# Designing a nanobody against an FeS cluster biogenesis domain

The target was an FeS cluster biogenesis domain-containing protein from the Bacteroidota/Chlorobiota group, or possibly one domain of it. The site covered several strands, the side of a helix and nearby loops.

Target sequence: MNKFLPLEITSLALQEIKNIKQNKGIPAEYALRIGIRGGGCSASYLIGFDKPKPSDETYEIEDLQILIDKKHLMYLIDLQVDFEETSEGRGFTFTKKTK

Starting nanobody: QVQLVESGGGLVQAGGSLRLSCAASGLDVSDYSMAWFRRAPGKEREFVAAISGLLGTRYYADSVKGRFTISRDHAKNTVSLQMNSLRPEDTAVYYCAAADPAFFSDVFDANKYKYWGQGTRVTVSA

Predicted starting complex, target first:
Amino acid sequence: MNKFLPLEITSLALQEIKNIKQNKGIPAEYALRIGIRGGGCSASYLIGFDKPKPSDETYEIEDLQILIDKKHLMYLIDLQVDFEETSEGRGFTFTKKTK
Amino acid sequence: QVQLVESGGGLVQAGGSLRLSCAASGLDVSDYSMAWFRRAPGKEREFVAAISGLLGTRYYADSVKGRFTISRDHAKNTVSLQMNSLRPEDTAVYYCAAADPAFFSDVFDANKYKYWGQGTRVTVSA
Repeated sequence: MNKFLPLEITSLALQEIKNIKQNKGIPAEYALRIGIRGGGCSASYLIGFDKPKPSDETYEIEDLQILIDKKHLMYLIDLQVDFEETSEGRGFTFTKKTK
Repeated sequence: QVQLVESGGGLVQAGGSLRLSCAASGLDVSDYSMAWFRRAPGKEREFVAAISGLLGTRYYADSVKGRFTISRDHAKNTVSLQMNSLRPEDTAVYYCAAADPAFFSDVFDANKYKYWGQGTRVTVSA
């Protein structure tokens, strides 16, 4: 079953998520949750491992399950999740593609 | 036993910079969500910046984006807050906080943080 994922996860980000899940021994029943807090220009995107809830829409990319609470879906459209390594540290980034 | 100890506060003129440091013991800063909160006189505690636990995602309050940078140093087991272009409204006591290792965590919610430092005072003069 391949539902349309409303956001993009770059290949680099996807690989890093898989590496973390394996290396930290995250249990198989946990999937990647992408969410949002706030609204408008003050919104912040949240990412982490979580168990499915009845309110979730579930997606799959390369054997990684993605959870998005249905109430968040429209706010995550055109989001890009990427991974960066800089002199200040490593981390995931979020960018809305408006063009 | 977990301890968080802040340092680096002080008096600085507007436009200046300070670097705060939080030394942790009893936890690994790479496994915990780590955050800075601040409390200005007469105000409630407010979120400043965070690094989420396992995934290392950085978050900033709108009022500090582009001016403050949160980082962590695994070798020293510290979390730092580089504060540039300081303004008088940045005057506050700054607190380091840590949340239990959480797979998913609302890093903005002060109630999710179990461990807190005693704070370091930052005063920004006009």

All structures and outcomes here were predicted by computer, and none was measured in a lab. Numbering runs sequentially along each chain, without an antibody scheme.

At the start, the nanobody's CDR1 paired with target Lys24, CDR2 lay across target residues including Ile20, Ile47 and Phe92, and CDR3 reached from target Phe49 to Arg37. Each round mutated the nanobody and was compared with the baseline, meaning the best design up to that point.

## Round 1: Asp106→Trp and Asp109→Glu

Asp106→Trp with Asp109→Glu, both in CDR3, was predicted to diminish binding. Asp106 had formed a salt bridge with target Arg37, which Asp109 only grazed. The mutant could not be placed reliably, so its contacts were unknown. Losing the charge pair was a plausible cause, and the starting design remained the baseline.

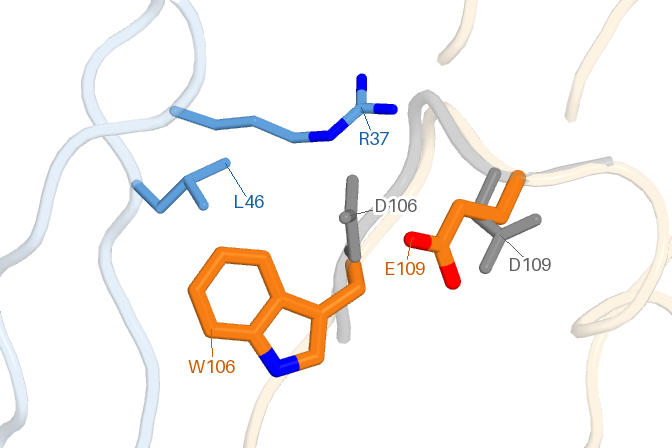
Asp106→Trp and Asp109→Glu near target Arg37 and Leu46, with old side chains in gray, new ones in orange and target residues in blue. Only one of the repeated predictions is pictured each time, with dashes for its possible hydrogen bonds; a bond that most other predictions lack is treated as absent in the text.

## Round 2: Leu54→Phe

Leu54→Phe in CDR2 was predicted to boost binding and became the baseline. Leucine had rested against target Lys24, while phenylalanine reached Ile26 as well. The larger ring probably covered more nonpolar surface, including the lysine's hydrocarbon stem. Framework Asp62 lost its contact with target Ser42.

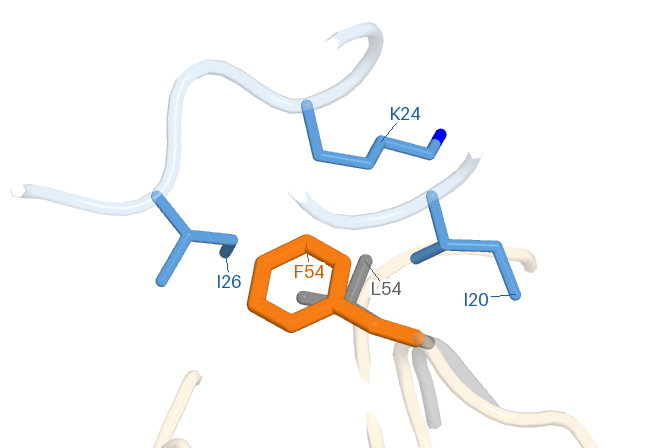
Leu54→Phe beside target Ile20, Lys24 and Ile26.

## Round 3: Thr57→Trp and Phe108→Gln

Thr57→Trp in CDR2 and Phe108→Gln in CDR3 together scored far below the baseline and were dropped. Thr57 had brushed target Ile47, Phe92 and Phe94, while Phe108 had lain against target Arg37, Ser44 and Leu46. No dependable complex emerged. Crowding by tryptophan or the loss of a nonpolar ring could each have contributed.

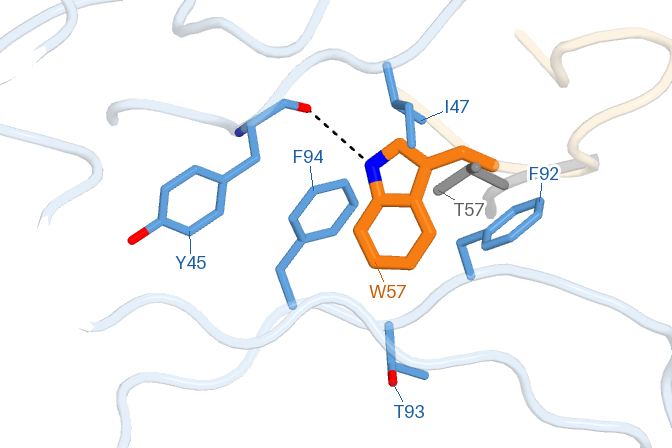
Thr57→Trp among target Tyr45, Ile47, Phe92 and Phe94.

## Round 4: Ala102→Val

Ala102→Val in CDR3 was expected to hurt, so the baseline stood. Neither alanine nor valine touched the target consistently, and the contacts left this result unexplained.

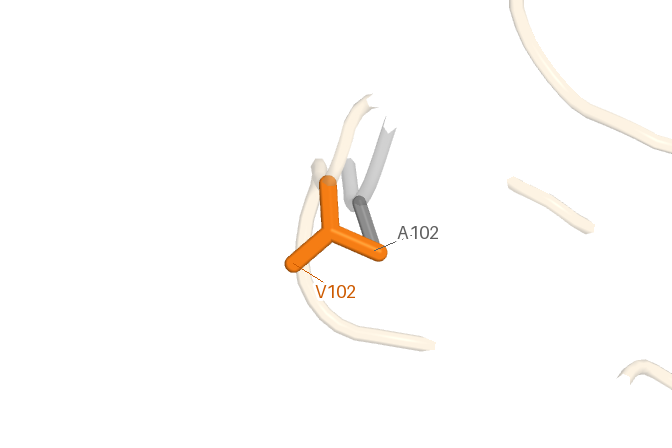
Ala102→Val, with no target residue near enough to draw.

## Round 5: Leu55→Phe and Lys112→Glu

Combining Leu55→Phe in CDR2 with Lys112→Glu in CDR3 was predicted to be helpful, and both were carried forward. Leu55 had sat among target Ile20, Ile47, Phe49 and Phe92. Phenylalanine exchanged Ile20 for Leu32 and Gly48, and its backbone hydrogen-bonded to that of target Phe92.

Nearby, binder Thr57 gained a hydrogen bond to the same backbone, Phe54 reached target Ile20, and Tyr59 reached target Ser44, although Phe108 left target Leu46. Position 112 had no lasting contact in either form. A better-seated CDR2 was the likelier explanation, but this round did not separate the mutations.

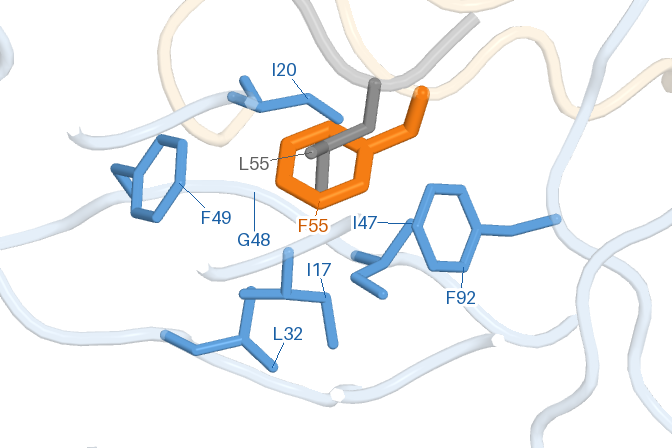
Leu55→Phe among target Ile20, Leu32, Ile47, Phe49 and Phe92.

## Round 6: Phe54→Ser and Phe108→Trp

Phe54→Ser plus Phe108→Trp was predicted to diminish binding sharply and was discarded. Serine kept target Ile20 but lost Lys24. Tryptophan added target Leu46 to the existing Arg37 and Ser44 contacts, while binder Asp106 stopped packing against Arg37. Binder Ala102 gained a backbone hydrogen bond with target Phe49. Too little nonpolar surface at 54, too much bulk at 108, or both may have outweighed those gains.

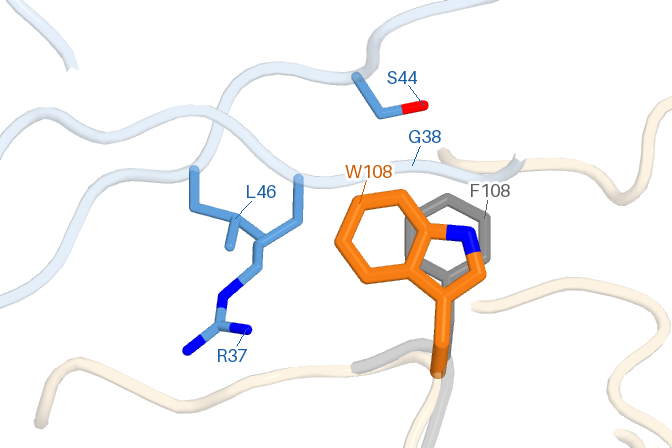
Phe108→Trp beside target Arg37, Ser44 and Leu46.

## Round 7: Phe55→Leu and Phe104→Tyr

The design with Phe55→Leu and Phe104→Tyr scored below the baseline and was set aside. Leucine traded target Leu32 for Ile20, and binder positions 55 and 57 both lost their hydrogen bonds to target Phe92. In CDR3, Tyr104 preserved the phenylalanine's contacts apart from target Gly35. New contacts with target Glu88, Arg90 and Leu46 apparently did not compensate, though either mutation could have carried the cost.

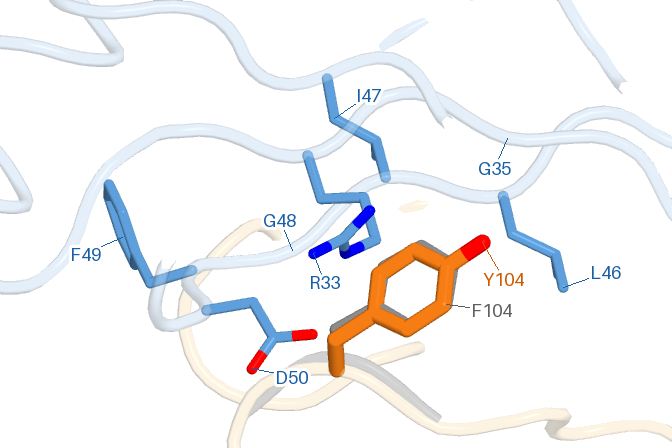
Phe104→Tyr near target Arg33, Gly35, Leu46 and Asp50.

## Round 8: Ala102→Val, Phe103→Pro and Phe108→Leu

Ala102→Val, Phe103→Pro and Phe108→Leu were together expected to help, and all entered the baseline. Unlike alanine, Val102 leaned on target Phe49. Phe103 had covered target Ile26, Tyr30 and Phe49, whereas proline only skimmed Tyr30, Phe49 and Asp50. Leu108 kept target Arg37 but gave up Ser44, and binder Asp106 picked up target Leu46.

Valine alone had scored below an earlier baseline, so context seemed to matter. Proline may have reshaped CDR3 or freed room for valine, but no single mutation could be credited.

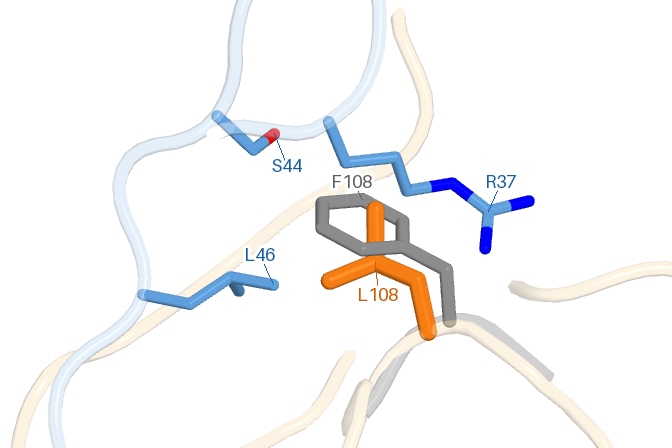
Phe108→Leu near target Arg37, Ser44 and Leu46.

## Round 9: Asp31→Ser and Phe104→Trp

Asp31→Ser in CDR1 with Phe104→Trp was predicted to be harmful, and neither was kept. Neutral serine could not replace the salt bridge to target Lys24 and hardly reached it. Tryptophan met the same target residues as Phe104 but lost the backbone hydrogen bond with target Phe49, which now bonded to binder Pro103. The missing charge pair and a shifted loop were both possible causes.

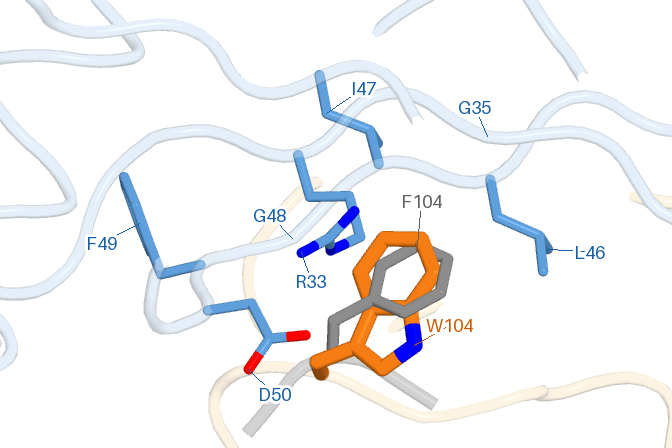
Phe104→Trp beside target Arg33, Leu46, Phe49 and Asp50.

## Round 10: Phe55→Asp, Thr57→Tyr and Val102→Tyr

Phe55→Asp, Thr57→Tyr and Val102→Tyr were expected to hurt badly as a set and were rejected. Asp55 stayed by target Gly91 and Phe92 but lost Leu32, Ile47, Gly48 and Phe49. Binder Phe54 moved toward that vacated patch, leaving target Lys24 and Ile26.

Tyr57 shifted from target Phe92 and Phe94 to Arg90 and Gly91, while Tyr102 added target Ile26 and Tyr30. Burying a carboxylate among hydrocarbons is costly, which may have driven the rearrangement.

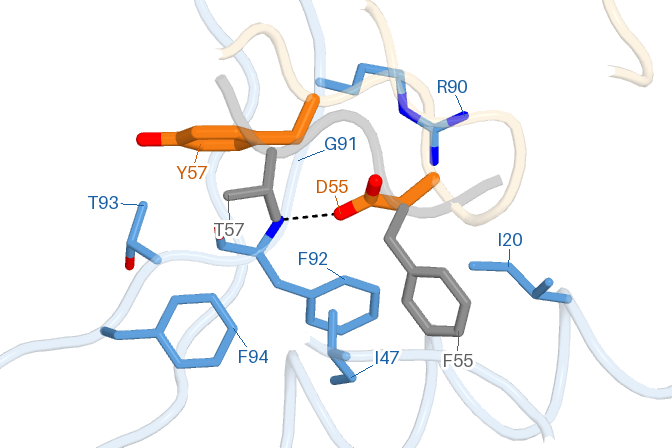
Phe55→Asp and Thr57→Tyr near target Ile47, Arg90, Gly91 and Phe92.

## Round 11: Gly56→Glu, Phe104→Asp and Leu108→Glu

With Gly56→Glu, Phe104→Asp and Leu108→Glu, the design scored far below the baseline, which stayed in place. Glu56 lay against target Arg90, which glycine had only brushed, and Glu108 remained on target Arg37, but neither formed a salt bridge.

Asp104 kept the backbone bond to target Phe49, yet lost the ring's packing and brought a negative charge close to target Asp50. Repulsion and lost nonpolar contact probably contributed. CDR2 also lost its hydrogen bonds to target Phe92.

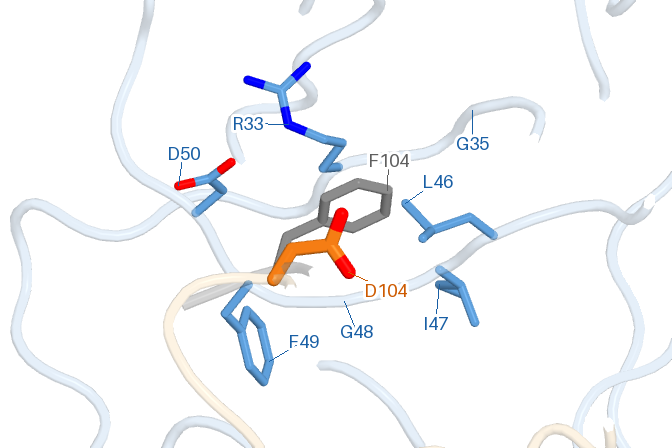
Phe104→Asp near target Arg33, Phe49 and Asp50.

## Round 12: Tyr59→Asp

Tyr59→Asp in CDR2 was predicted to diminish binding greatly, so tyrosine stayed. It had stretched along target Ser44, Tyr45 and Leu46 and hydrogen-bonded to the Tyr45 backbone. Aspartate instead made a salt bridge with target Arg37 and a hydrogen bond to Ser44.

Meanwhile, binder Phe55, Thr57 and Arg58 all lost hydrogen bonds to the target backbone. This lone mutation suggested that the tyrosine helped align CDR2, a role the new salt bridge could not fill.

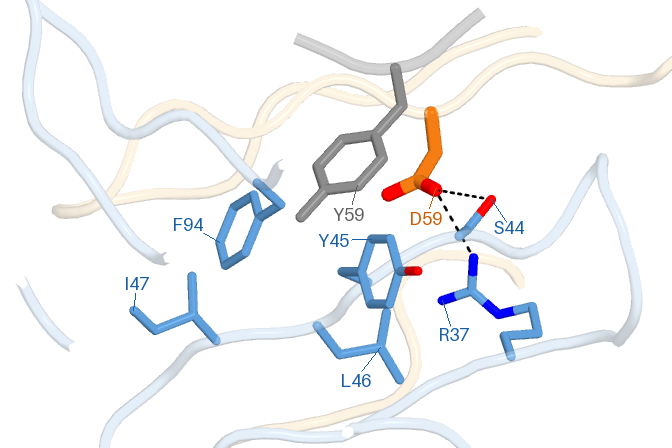
Tyr59→Asp beside target Arg37, Ser44, Tyr45 and Leu46.

## Round 13: Thr57→Asn and Arg58→Leu

The pair Thr57→Asn and Arg58→Leu was predicted to be very harmful and was dropped. Asparagine retained the hydrogen bond to target Phe92 but not the packing against Phe94, perhaps because it lacks threonine's methyl group. Leucine lost the arginine's hydrogen bond to the target Glu88 backbone and found no stable partner. Binder Phe55 also lost its backbone bond, suggesting a wider loosening of CDR2.

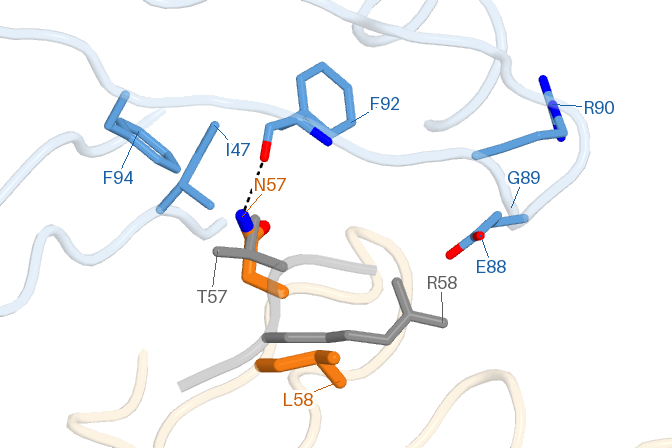
Thr57→Asn and Arg58→Leu near target Glu88, Phe92 and Phe94.

## Round 14: Phe55→Leu

On its own, Phe55→Leu scored below the baseline, and phenylalanine was retained. Leucine touched target Ile20 instead of Leu32 and Gly48, and the hydrogen bonds from binder positions 55 and 57 to target Phe92 disappeared. This isolated the preference for phenylalanine, whose ring probably filled the patch in a way that lined up the two backbones.

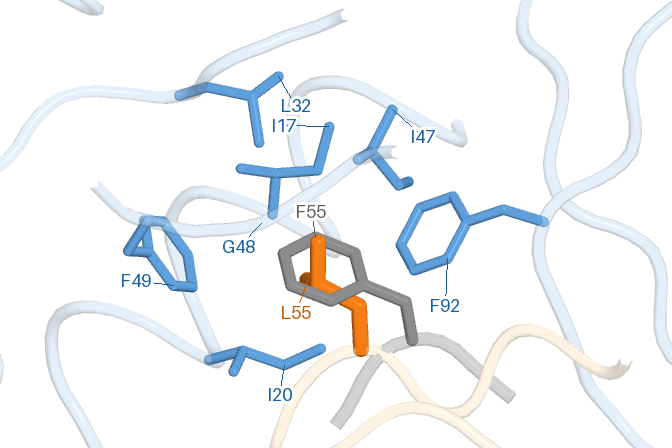
Phe55→Leu among target Ile20, Leu32, Gly48 and Phe92.

## Round 15: Leu108→Asn

Leu108→Asn was expected to hurt severely and was not adopted. Both side chains rested on target Arg37, and the only contact lost was between binder Asp106 and target Leu46. That hardly explained so large a drop. One possibility was that the amide paid to shed water without gaining a hydrogen bond.

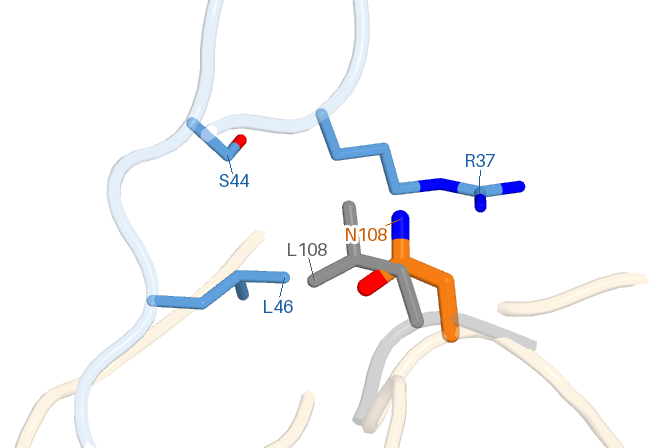
Leu108→Asn beside target Arg37, Ser44 and Leu46.

## Round 16: Phe55→Leu and Phe104→Trp

Pairing Phe55→Leu with Phe104→Trp was predicted to diminish binding steeply, leaving the baseline unchanged. Leucine again lost target Leu32, Gly48 and the backbone bond to Phe92. Tryptophan held its bond to target Phe49 but lost Ile47, and binder Thr57 and Arg58 lost their hydrogen bonds. The drop exceeded that for leucine alone, suggesting that the bulkier ring at 104 added a cost.

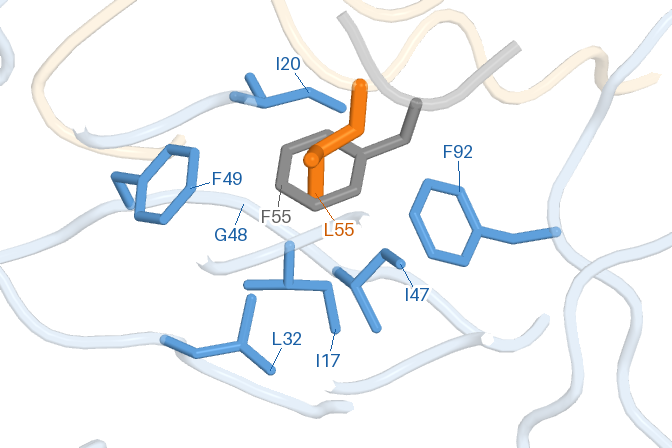
Phe55→Leu near target Leu32, Ile47, Phe49 and Phe92.

## Round 17: Arg58→Asn, Phe104→Ser and Leu108→Gln

Arg58→Asn, Phe104→Ser and Leu108→Gln together scored far below the baseline and were discarded. Arg58 had bonded to target Glu88, Phe104 had nestled among target Arg33, Leu46, Ile47, Gly48 and Asp50, and Leu108 had covered target Arg37. The mutant's placement was too uncertain to read contacts from, but stripping nonpolar surface from CDR3 was a plausible cause.

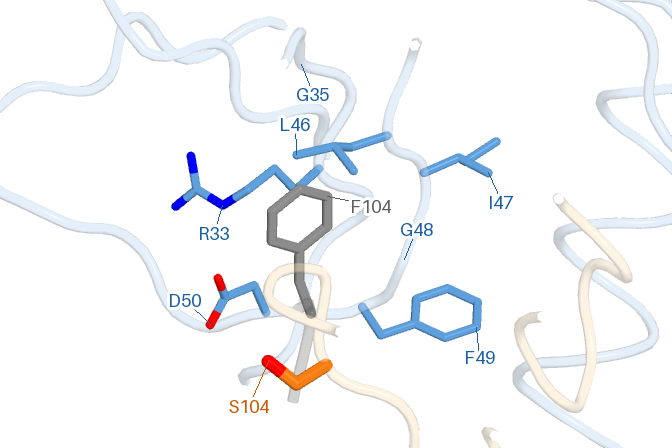
Phe104→Ser near target Arg33, Leu46, Ile47 and Asp50.

## The final design

The best design was the baseline from round 8, carrying Leu54→Phe, Leu55→Phe, Ala102→Val, Phe103→Pro, Phe108→Leu and Lys112→Glu. It scored far above the start, with a confidently predicted interface.

Final nanobody: QVQLVESGGGLVQAGGSLRLSCAASGLDVSDYSMAWFRRAPGKEREFVAAISGFFGTRYYADSVKGRFTISRDHAKNTVSLQMNSLRPEDTAVYYCAAADPVPFSDVLDANEYKYWGQGTRVTVSA

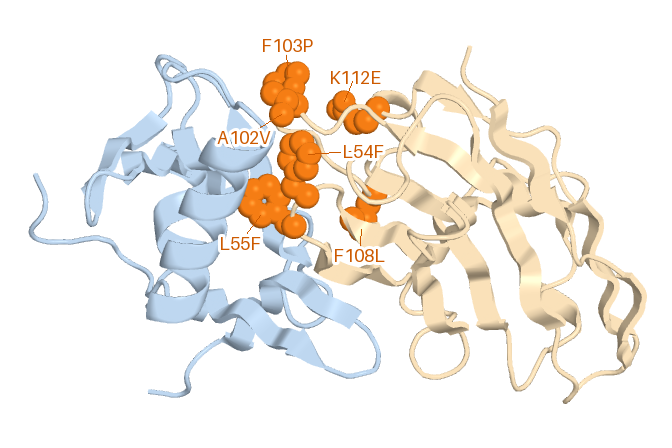
The final complex, with the target in pale blue, the nanobody in pale orange and side chains that differ from the start as orange spheres.

## What this target wants from a binder

In CDR2, the predictions favored three aromatic residues, each supported by a single mutation: Phe54 against target Ile20, Lys24 and Ile26, Phe55 among target Leu32, Ile47, Phe49 and Phe92, and Tyr59 along target Ser44 to Leu46. Thr57 and Arg58 added hydrogen bonds to the target backbone, though neither was changed alone.

In CDR3, they favored Phe104 against target Leu46 to Asp50 and a moderately sized nonpolar residue at 108 beside target Arg37. Every replacement of Phe104 scored below its baseline, always alongside other mutations. Val102 and Pro103 were supported only as a package with Leu108.

The favored designs also kept Asp31 and Asp106 paired with target Lys24 and Arg37, respectively. The predictions argued against acidic residues at binder positions 55, 59 and 104, polar ones at 108 and, less directly, tryptophan at 57, 104, 106 or 108. Overall, they preferred well-fitted nonpolar side chains that preserved backbone pairing with target Phe49 and Phe92.